Mutating a nanobody against an SCP2 domain-containing protein

The nanobody covers a mostly helical surface of an SCP2 domain-containing protein from Akanthomyces muscarius, where two methionines form a nonpolar patch bordered by polar side chains and loops. All structures, and the direction of every change in binding, are computed predictions that no measurement has checked.

Target sequence: MSSQNTDQADSSQALKCVESRLANEEDRTALISRINAVIAFNIGSESWSVDLKQTGTISKPASESRDMTITVSDEDFMKIHNKKLNAQMAGMQGKLKFDPKDMGLLHKVAYLW

Starting nanobody: QVQLQESGGGLVQAGGSLRLSCAASGSISSLFFVGWYRQAPGKLRELVAAIFINGRTYYADSVKGRFTISRDNAKNTVYLQMNSLKAEDTAVYYCNAIPNVDPPGEDYWGQGTQVTVSS

Folding the sequences together gives this model.
């Protein structure tokens, strides 16, 4: 991809945010305790997963052993991260996609944003 | 803070019906999500039905066509109508609510109501 990609930031802002959280040992440990799940993210054309069950590490490509998948644009991920968009409302608006059976787990993912 | 109280459980013969109620101490129109979970002895708690703030509903495959969730905003109550009950529906049923606030904070749980389906 083209210049669209260098795109700049979009392709990696969400991933960078999650990597930053995992680099801090206290955050990583708390996230594992609070979420206790493997979360796969589809961010634009990018796909990866974060293991918040055991290892506190990111897998790219996304792990097949995932507990849920969240699909959201990098822009909308960053709006949620920056508290400019509520994740629950993003789900209602179709900006954030997930399987409704995983609503309880999505609620816990709030600790990650 | 919202308090949730379930009622309507009991003993019923297979094929029968029960209607569970989840009464909230505050306005349910401010809740993003109200879900009914159930847990049988030795099993994990599972979501069986839910209603979202926009009125959309969810049903687990095991209860589709038999259970109906609804809400009455004036009474601050969410109902689960359970028809054609089967022995495998025996469980403690819990009401769960997620508030429509940002950030959402902790969700709320009722204390549960026992449903026992006899053959």
């Amino acid at each position: 991809m083209s210049s669209q990609n260098t795109d700049q930031a979009d392709s990696s802002q969400a991933l960078k945010c999650v990597e930053s959280r995992l680099a801090n040992e206290e955050d990583r440990t708390a996230l594992i305790s609070r979420i206790n799940a493997v979360i796969a993210f589809n961010i634009g054309s990018e796909s990866w997963s974060v293991d918040l069950k055991q290892t506190g590490t990111i897998s790219k490509p996304a792990s097949e052993s995932r507990d849920m998948t969240i699909t959201v644009s990098d822009e909308d991920f960053m709006k949620i991260h920056n508290k400019k968009l509520n994740a629950q409302m993003a789900g209602m608006q179709g900006k954030l996609k997930f399987d409704p059976k995983d609503m309880g787990l999505l609620h816990k993912v709030a600790y990650l944003w | 803070q919202v308090q949730l109280q379930e009622s309507g459980g009991g003993l019923v013969q297979a094929g029968g019906s029960l209607r569970l109620s989840c009464a909230a101490s505050g306005s349910i129109s401010s809740l993003f999500f109200v879900g009914w979970y159930r847990q049988a002895p030795g099993k994990l708690r599972e979501l069986v039905a839910a209603i979202f703030i926009n009125g959309r509903t969810y049903y687990a495959d095991s209860v589709k066509g038999r259970f109906t969730i609804s809400r009455d905003n004036a009474k601050n109550t969410v109902y689960l109508q359970m028809n054609s009950l089967k022995a495998e529906d025996t469980a403690v049923y819990y009401c769960n609510a997620i508030p429509n606030v940002d950030p959402p904070g902790e969700d709320y749980w009722g204390q549960g109501t026992q449903v026992t389906v006899s053959s």

Numbering is sequential along each chain, not by an antibody scheme, and all mutations are in the binder. At the start, binder F32, F33, F52, N54 and I98 gather around target M92 and M103. Binder L47 and Y58 meet the target loop carrying P100 and K101, while CDR3 reaches target N86, H107 and A110.

Round 1 makes N54W in CDR2, which ranks far worse. The asparagine rests against target M92, whereas the mutant has no reliable bound structure. A bulky indole may be hard to fit into this starting arrangement.

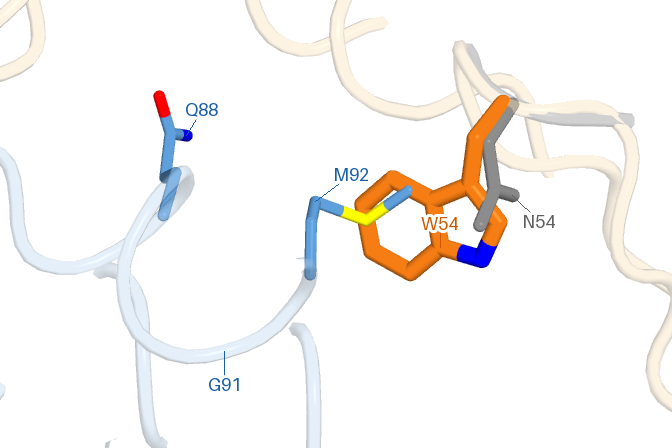
N54W overlaid on the earlier pose, with the old side chain gray, the new one orange, and target Q88, G91 and M92 blue. In every panel, a dashed line is a polar contact in that particular model; the text goes by what most predictions agree on, which may be fewer bonds.

Round 2 tries P103E in CDR3, and the predicted effect is positive. Proline has no steady contact and glutamate only grazes target H107, so the benefit looks indirect, perhaps from a resettled loop. Binder P99 and V101 gain backbone hydrogen bonds to target Q88, and binder I53 reaches target M92, although binder Y58 leaves target K101 and binder P104 leaves target H107. This becomes the parent sequence, which is replaced only when a variant outranks it.

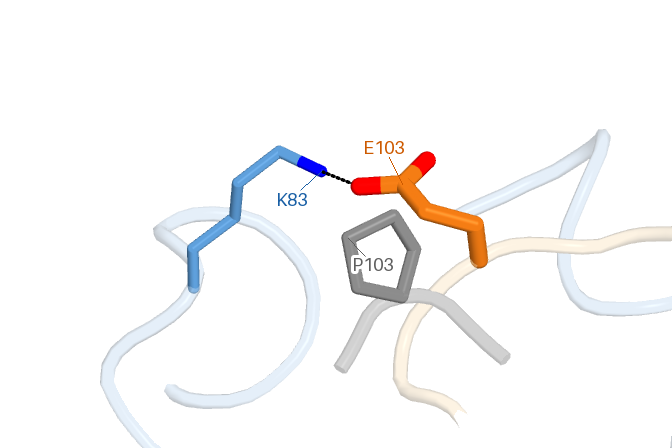
P103E with target K83.

Round 3 repeats N54W on the new parent sequence, where it is predicted to be tolerated, ranking about the same. Tryptophan keeps the contact with target M92, but binder F32 and I53 lose theirs, suggesting that it merely displaces its neighbors. N54 stays.

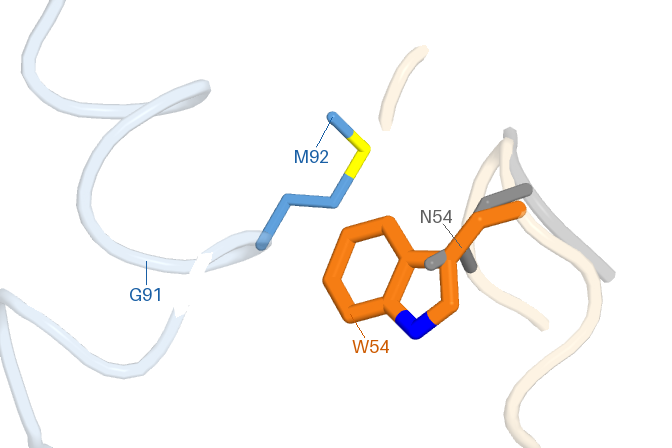
N54W with target G91 and M92.

Round 4 combines F32S in CDR1 with P99T in CDR3 and is expected to hurt badly. In the parent sequence, F32 lies against target Q88, M92 and M103, and the P99 backbone bonds to Q88. The mutant cannot be placed with confidence. Serine would cover little of the methionine patch, but the two effects cannot be separated.

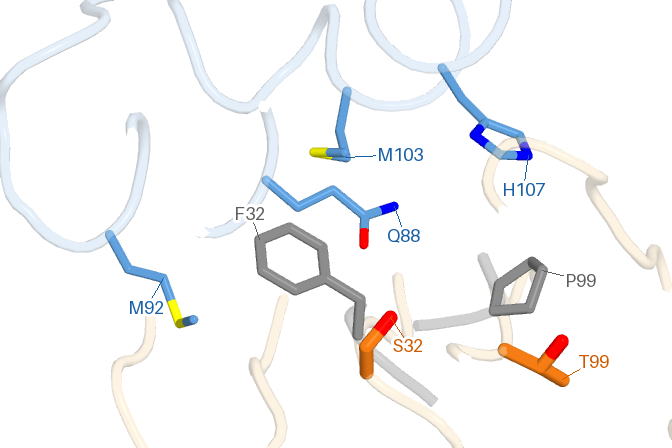
F32S and P99T overlaid on the earlier pose, with target Q88, M92, M103 and H107.

Round 5, I53L in CDR2 with I98T in CDR3, is predicted to be very damaging. I53 touches target M92 and I98 spans target M103 and H107, but no dependable pose survives their replacement. Altered branching at 53 or reduced nonpolar surface at 98 could be responsible.

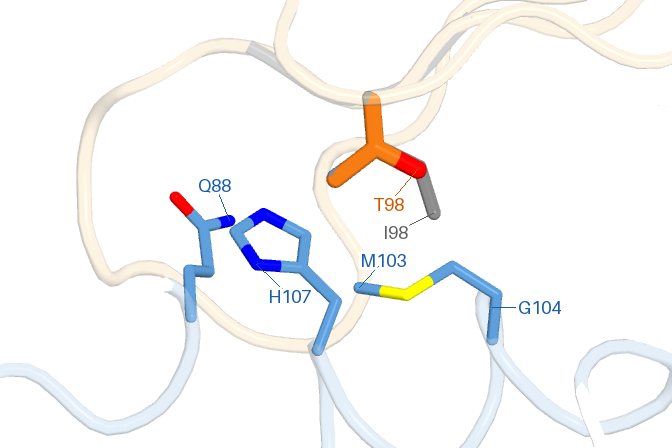
I98T overlaid on the earlier pose, with target Q88, M103, G104 and H107.

Round 6 pairs N100D and P104I in CDR3 and ranks much worse. Binder N100 only brushes target Q88, while P104 sits on target A110 and Y111. The mutant's placement is uncertain, possibly because of the added charge or the loss of proline's rigid ring.

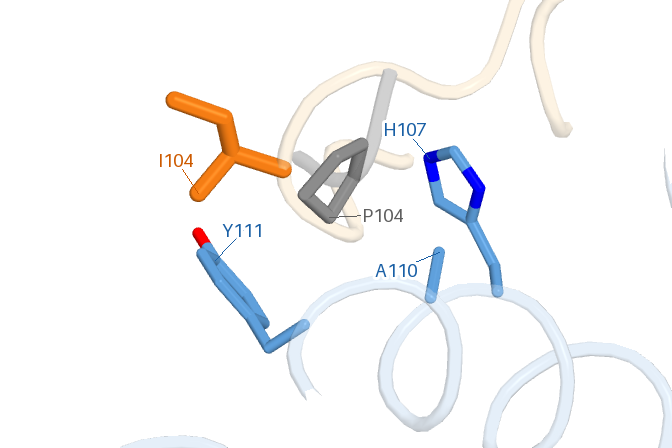
P104I overlaid on the earlier pose, with target H107, A110 and Y111.

Round 7 introduces D102G and E103Y, with a roughly neutral predicted effect. Glycine gives up the hydrogen bond to target N86, and tyrosine barely reaches target Y111. Backbone bonds from binder P99 and V101 to target Q88, and from G105 to target H107, disappear. New ones from binder P104 to target Y111 and from E106 to target H107 may compensate. Neither mutation is kept.

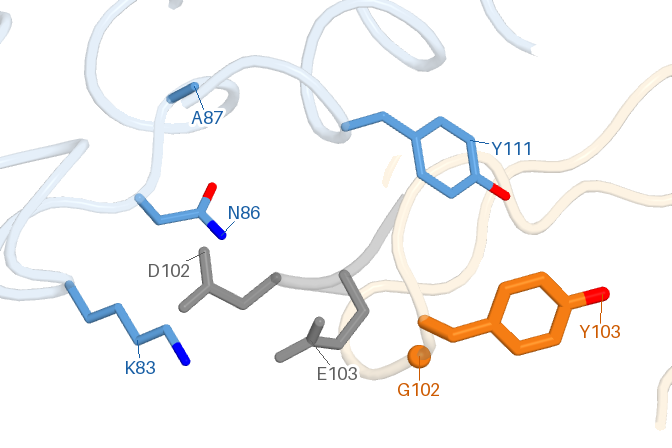
D102G and E103Y with target K83, N86, A87 and Y111.

Round 8 tests Y58H in CDR2 with E103P, and the pair ranks far worse. Y58 normally leans on target P100, and the mutant finds no convincing pose. Since E103P simply restores the starting residue, Y58H is the likelier cause of that uncertainty, perhaps because a smaller, more polar ring covers proline less well.

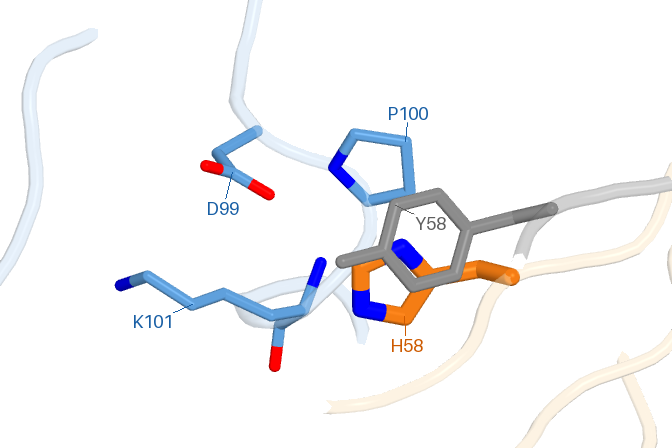
Y58H with target D99, P100 and K101.

Round 9 makes N54S and, in CDR3, D107K; the predicted effect is strongly negative. Binder N54 contacts target M92, and D107 lightly touches target G104 and H107. Charge reversal may be unfavorable here, but without a trustworthy mutant pose the cause remains open.

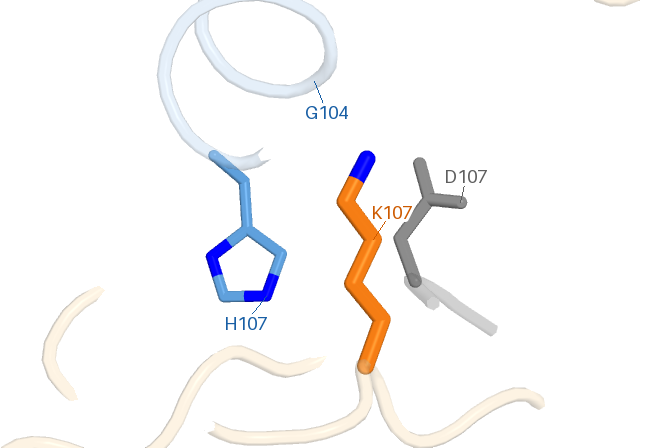
D107K with target G104 and H107.

Round 10 brings F32W and D102E, together expected to hurt severely. F32 fits among target Q88, M92 and M103, and D102 bonds to target N86. Both replacements keep the general chemistry but add size, which may explain why no reliable complex emerges.

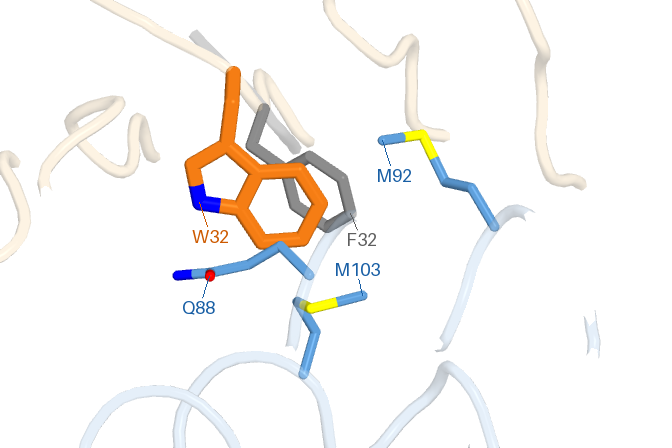
F32W with target Q88, M92 and M103.

Round 11 joins I98P to D102G and ranks much worse. The original side chains engage target M103 and H107, and target N86, respectively; the mutant has no credible placement. D102G is tolerated alongside E103Y in round 7, so suspicion leans toward proline distorting the base of CDR3.

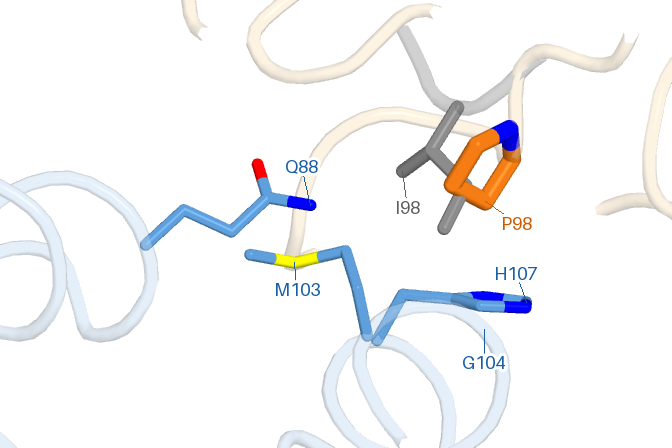
I98P with target Q88, M103, G104 and H107.

Round 12, I28V in CDR1 with V101I in CDR3, is predicted to be highly advantageous. Position 28 has no steady contact before or after. I101 retains the backbone bond to target Q88 and adds packing against A87, Q88 and M103, making its extra carbon a plausible, though not isolated, cause. Binder F52 gains target F98 and P100, and the N100 backbone bonds to target H107.

Binder D102 trades its bond to target N86 for bonds to the backbone of A87 and Q88. Binder N54 leaves target M92, and P99 loses its bond to target Q88. Both mutations enter the parent sequence.

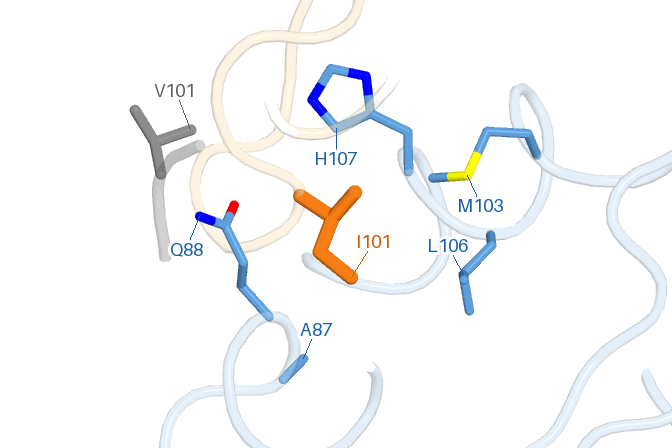
V101I with the old binder overlaid on the new pose, showing target A87, Q88, M103, L106 and H107.

Round 13 applies F52Y in CDR2 with D102L and ranks far worse. The ring at 52 moves from target F98 and P100 to M103. Leucine still touches target N86, but its side chain cannot accept hydrogen bonds from the target backbone. Binder L47, N100 and I101 also lose contacts, suggesting a wider shift that either mutation could cause.

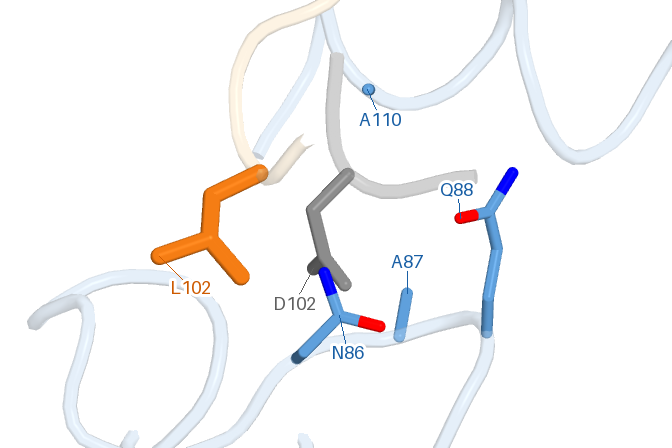
D102L with target N86, A87, Q88 and A110.

Round 14 tests F32L alone, and the predicted effect is sharply negative. Phenylalanine contacts target Q88 and M103, while the leucine variant has no secure pose. Nonpolar character apparently is not enough, and the flat ring's shape may matter.

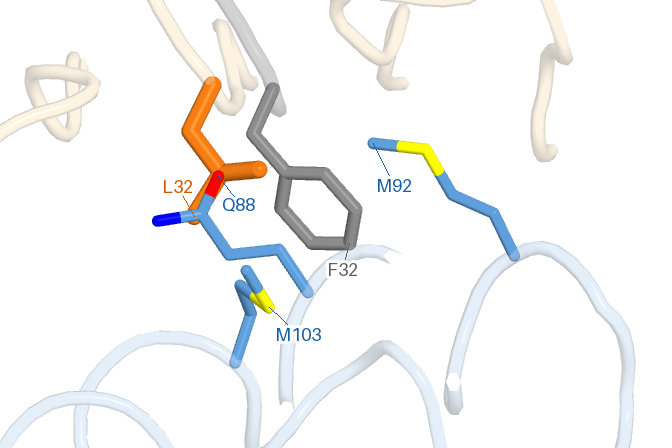
F32L with target Q88, M92 and M103.

Round 15 combines I53M and I98H, which are expected to help. M53 stays on target M92. H98 preserves the packing against target M103 and H107 and adds a hydrogen bond to H107. Binder F32 also reaches target F98, I101 reaches target H107, and N54 bonds to the backbone of target M92. Adding polar bonds without sacrificing packing may explain the gain, which belongs to the pair. Both are carried forward.

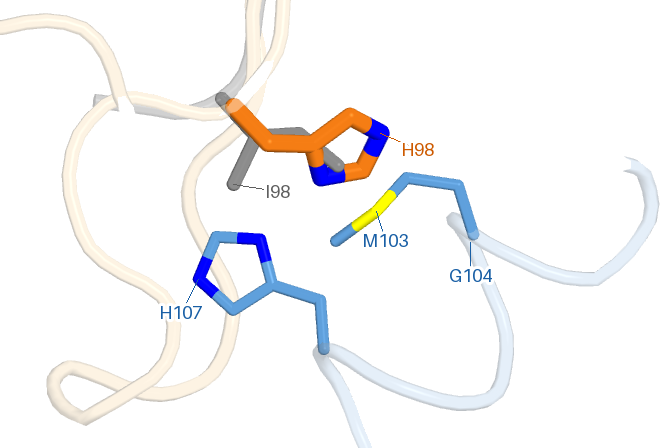
I98H with target M103, G104 and H107.

Round 16 makes I101T, predicted to be very damaging. Threonine keeps the backbone bond to target Q88 but loses all the packing against A87, Q88, M103 and H107. Neighboring binder N100 and D102 also lose hydrogen bonds. As the comparison with valine hints, this site seems to favor isoleucine's longer nonpolar reach.

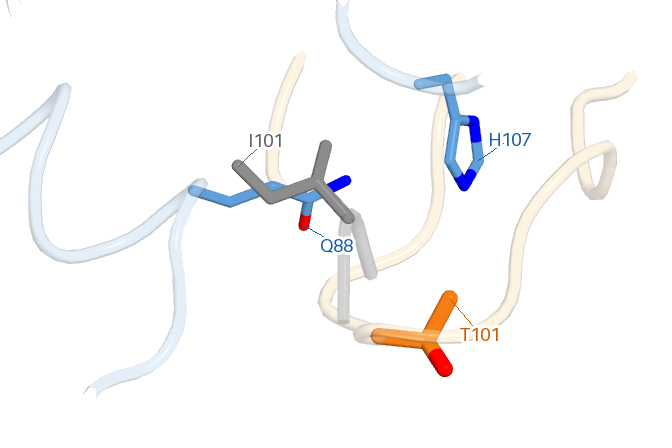
I101T with the old binder overlaid on the new pose, showing target Q88 and H107.

Round 17 tries D107H, which ranks far worse. The aspartate only skims target H107, yet the mutant cannot be placed reliably. The contacts do not explain this, although both this round and round 9 remove the same negative charge.

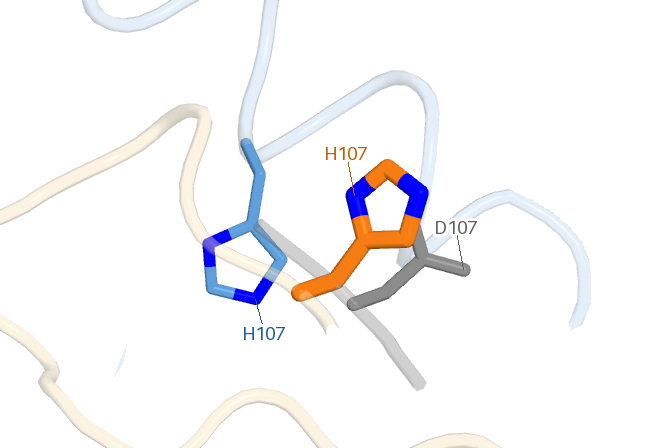
Binder D107H with target H107.

Round 18, D102L with G105H, is expected to hurt greatly. Binder H105 packs against target H107 and forms a backbone bond to it, where glycine made only slight contact. However, L102 again lacks the bonds to target A87 and Q88, binder H98 and N100 lose theirs to target H107, and I101 leaves target M103. These losses appear to outweigh the new contact.

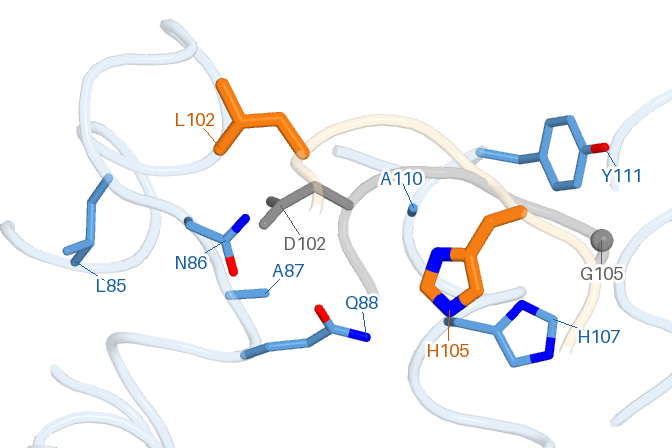
D102L and G105H with target N86, A87, Q88, H107 and Y111.

Round 19 pairs P99T with D102S, and the predicted effect is strongly negative. Position 99 remains barely in touch with target Q88. Serine bonds to target N86 and the A87 and Q88 backbone but lacks aspartate's packing and charge. Binder I101 loses its bond to target Q88 and its contact with H107, and E103 loses its backbone bond to target H107. Either the missing charge or a looser loop could account for this.

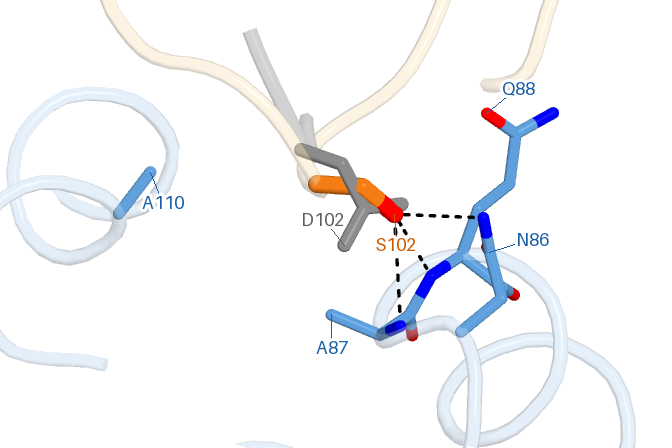
D102S with target N86, A87, Q88 and A110.

The best design is the parent sequence from round 15, carrying I28V, I53M, I98H, V101I and P103E. It ranks far better than the start, and its interface is predicted with confidence.

Final nanobody: QVQLQESGGGLVQAGGSLRLSCAASGSVSSLFFVGWYRQAPGKLRELVAAIFMNGRTYYADSVKGRFTISRDNAKNTVYLQMNSLKAEDTAVYYCNAHPNIDEPGEDYWGQGTQVTVSS

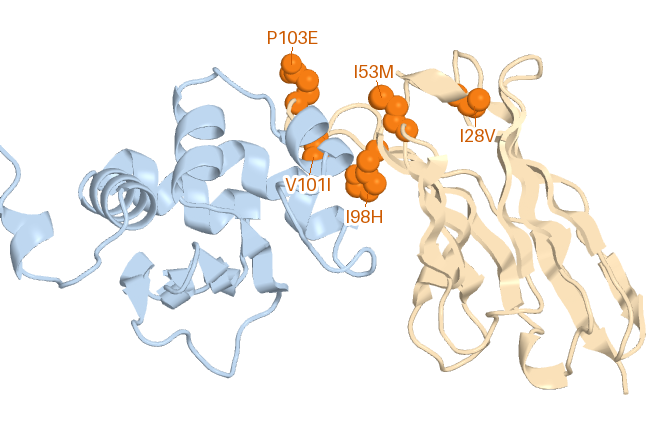
The final complex, with the target pale blue, the binder pale orange, and side chains that differ from the start as orange spheres.

The predictions favor closely fitted nonpolar side chains around target Q88, M92 and M103. The clearest cases are phenylalanine at binder 32 and isoleucine at 101, supported by F33 and M53. Aromatic F52 and Y58 cover the target loop around P100, and binder P104 covers target A110 and Y111. At the polar edges, the favored design has histidine at 98 to pack against and bond with target H107, and aspartate at 102 to meet the backbone of target A87 and Q88. Glutamate is preferred to proline at binder 103, and aspartate is worth keeping at binder 107.

The predictions argue directly against F32L, I101T and D107H. With less certainty, because the mutations come in pairs, they also disfavor serine or tryptophan at 32, histidine at 58, threonine or proline at 98, and replacing D102 once it engages the target backbone. Tryptophan at 54 is at best tolerated.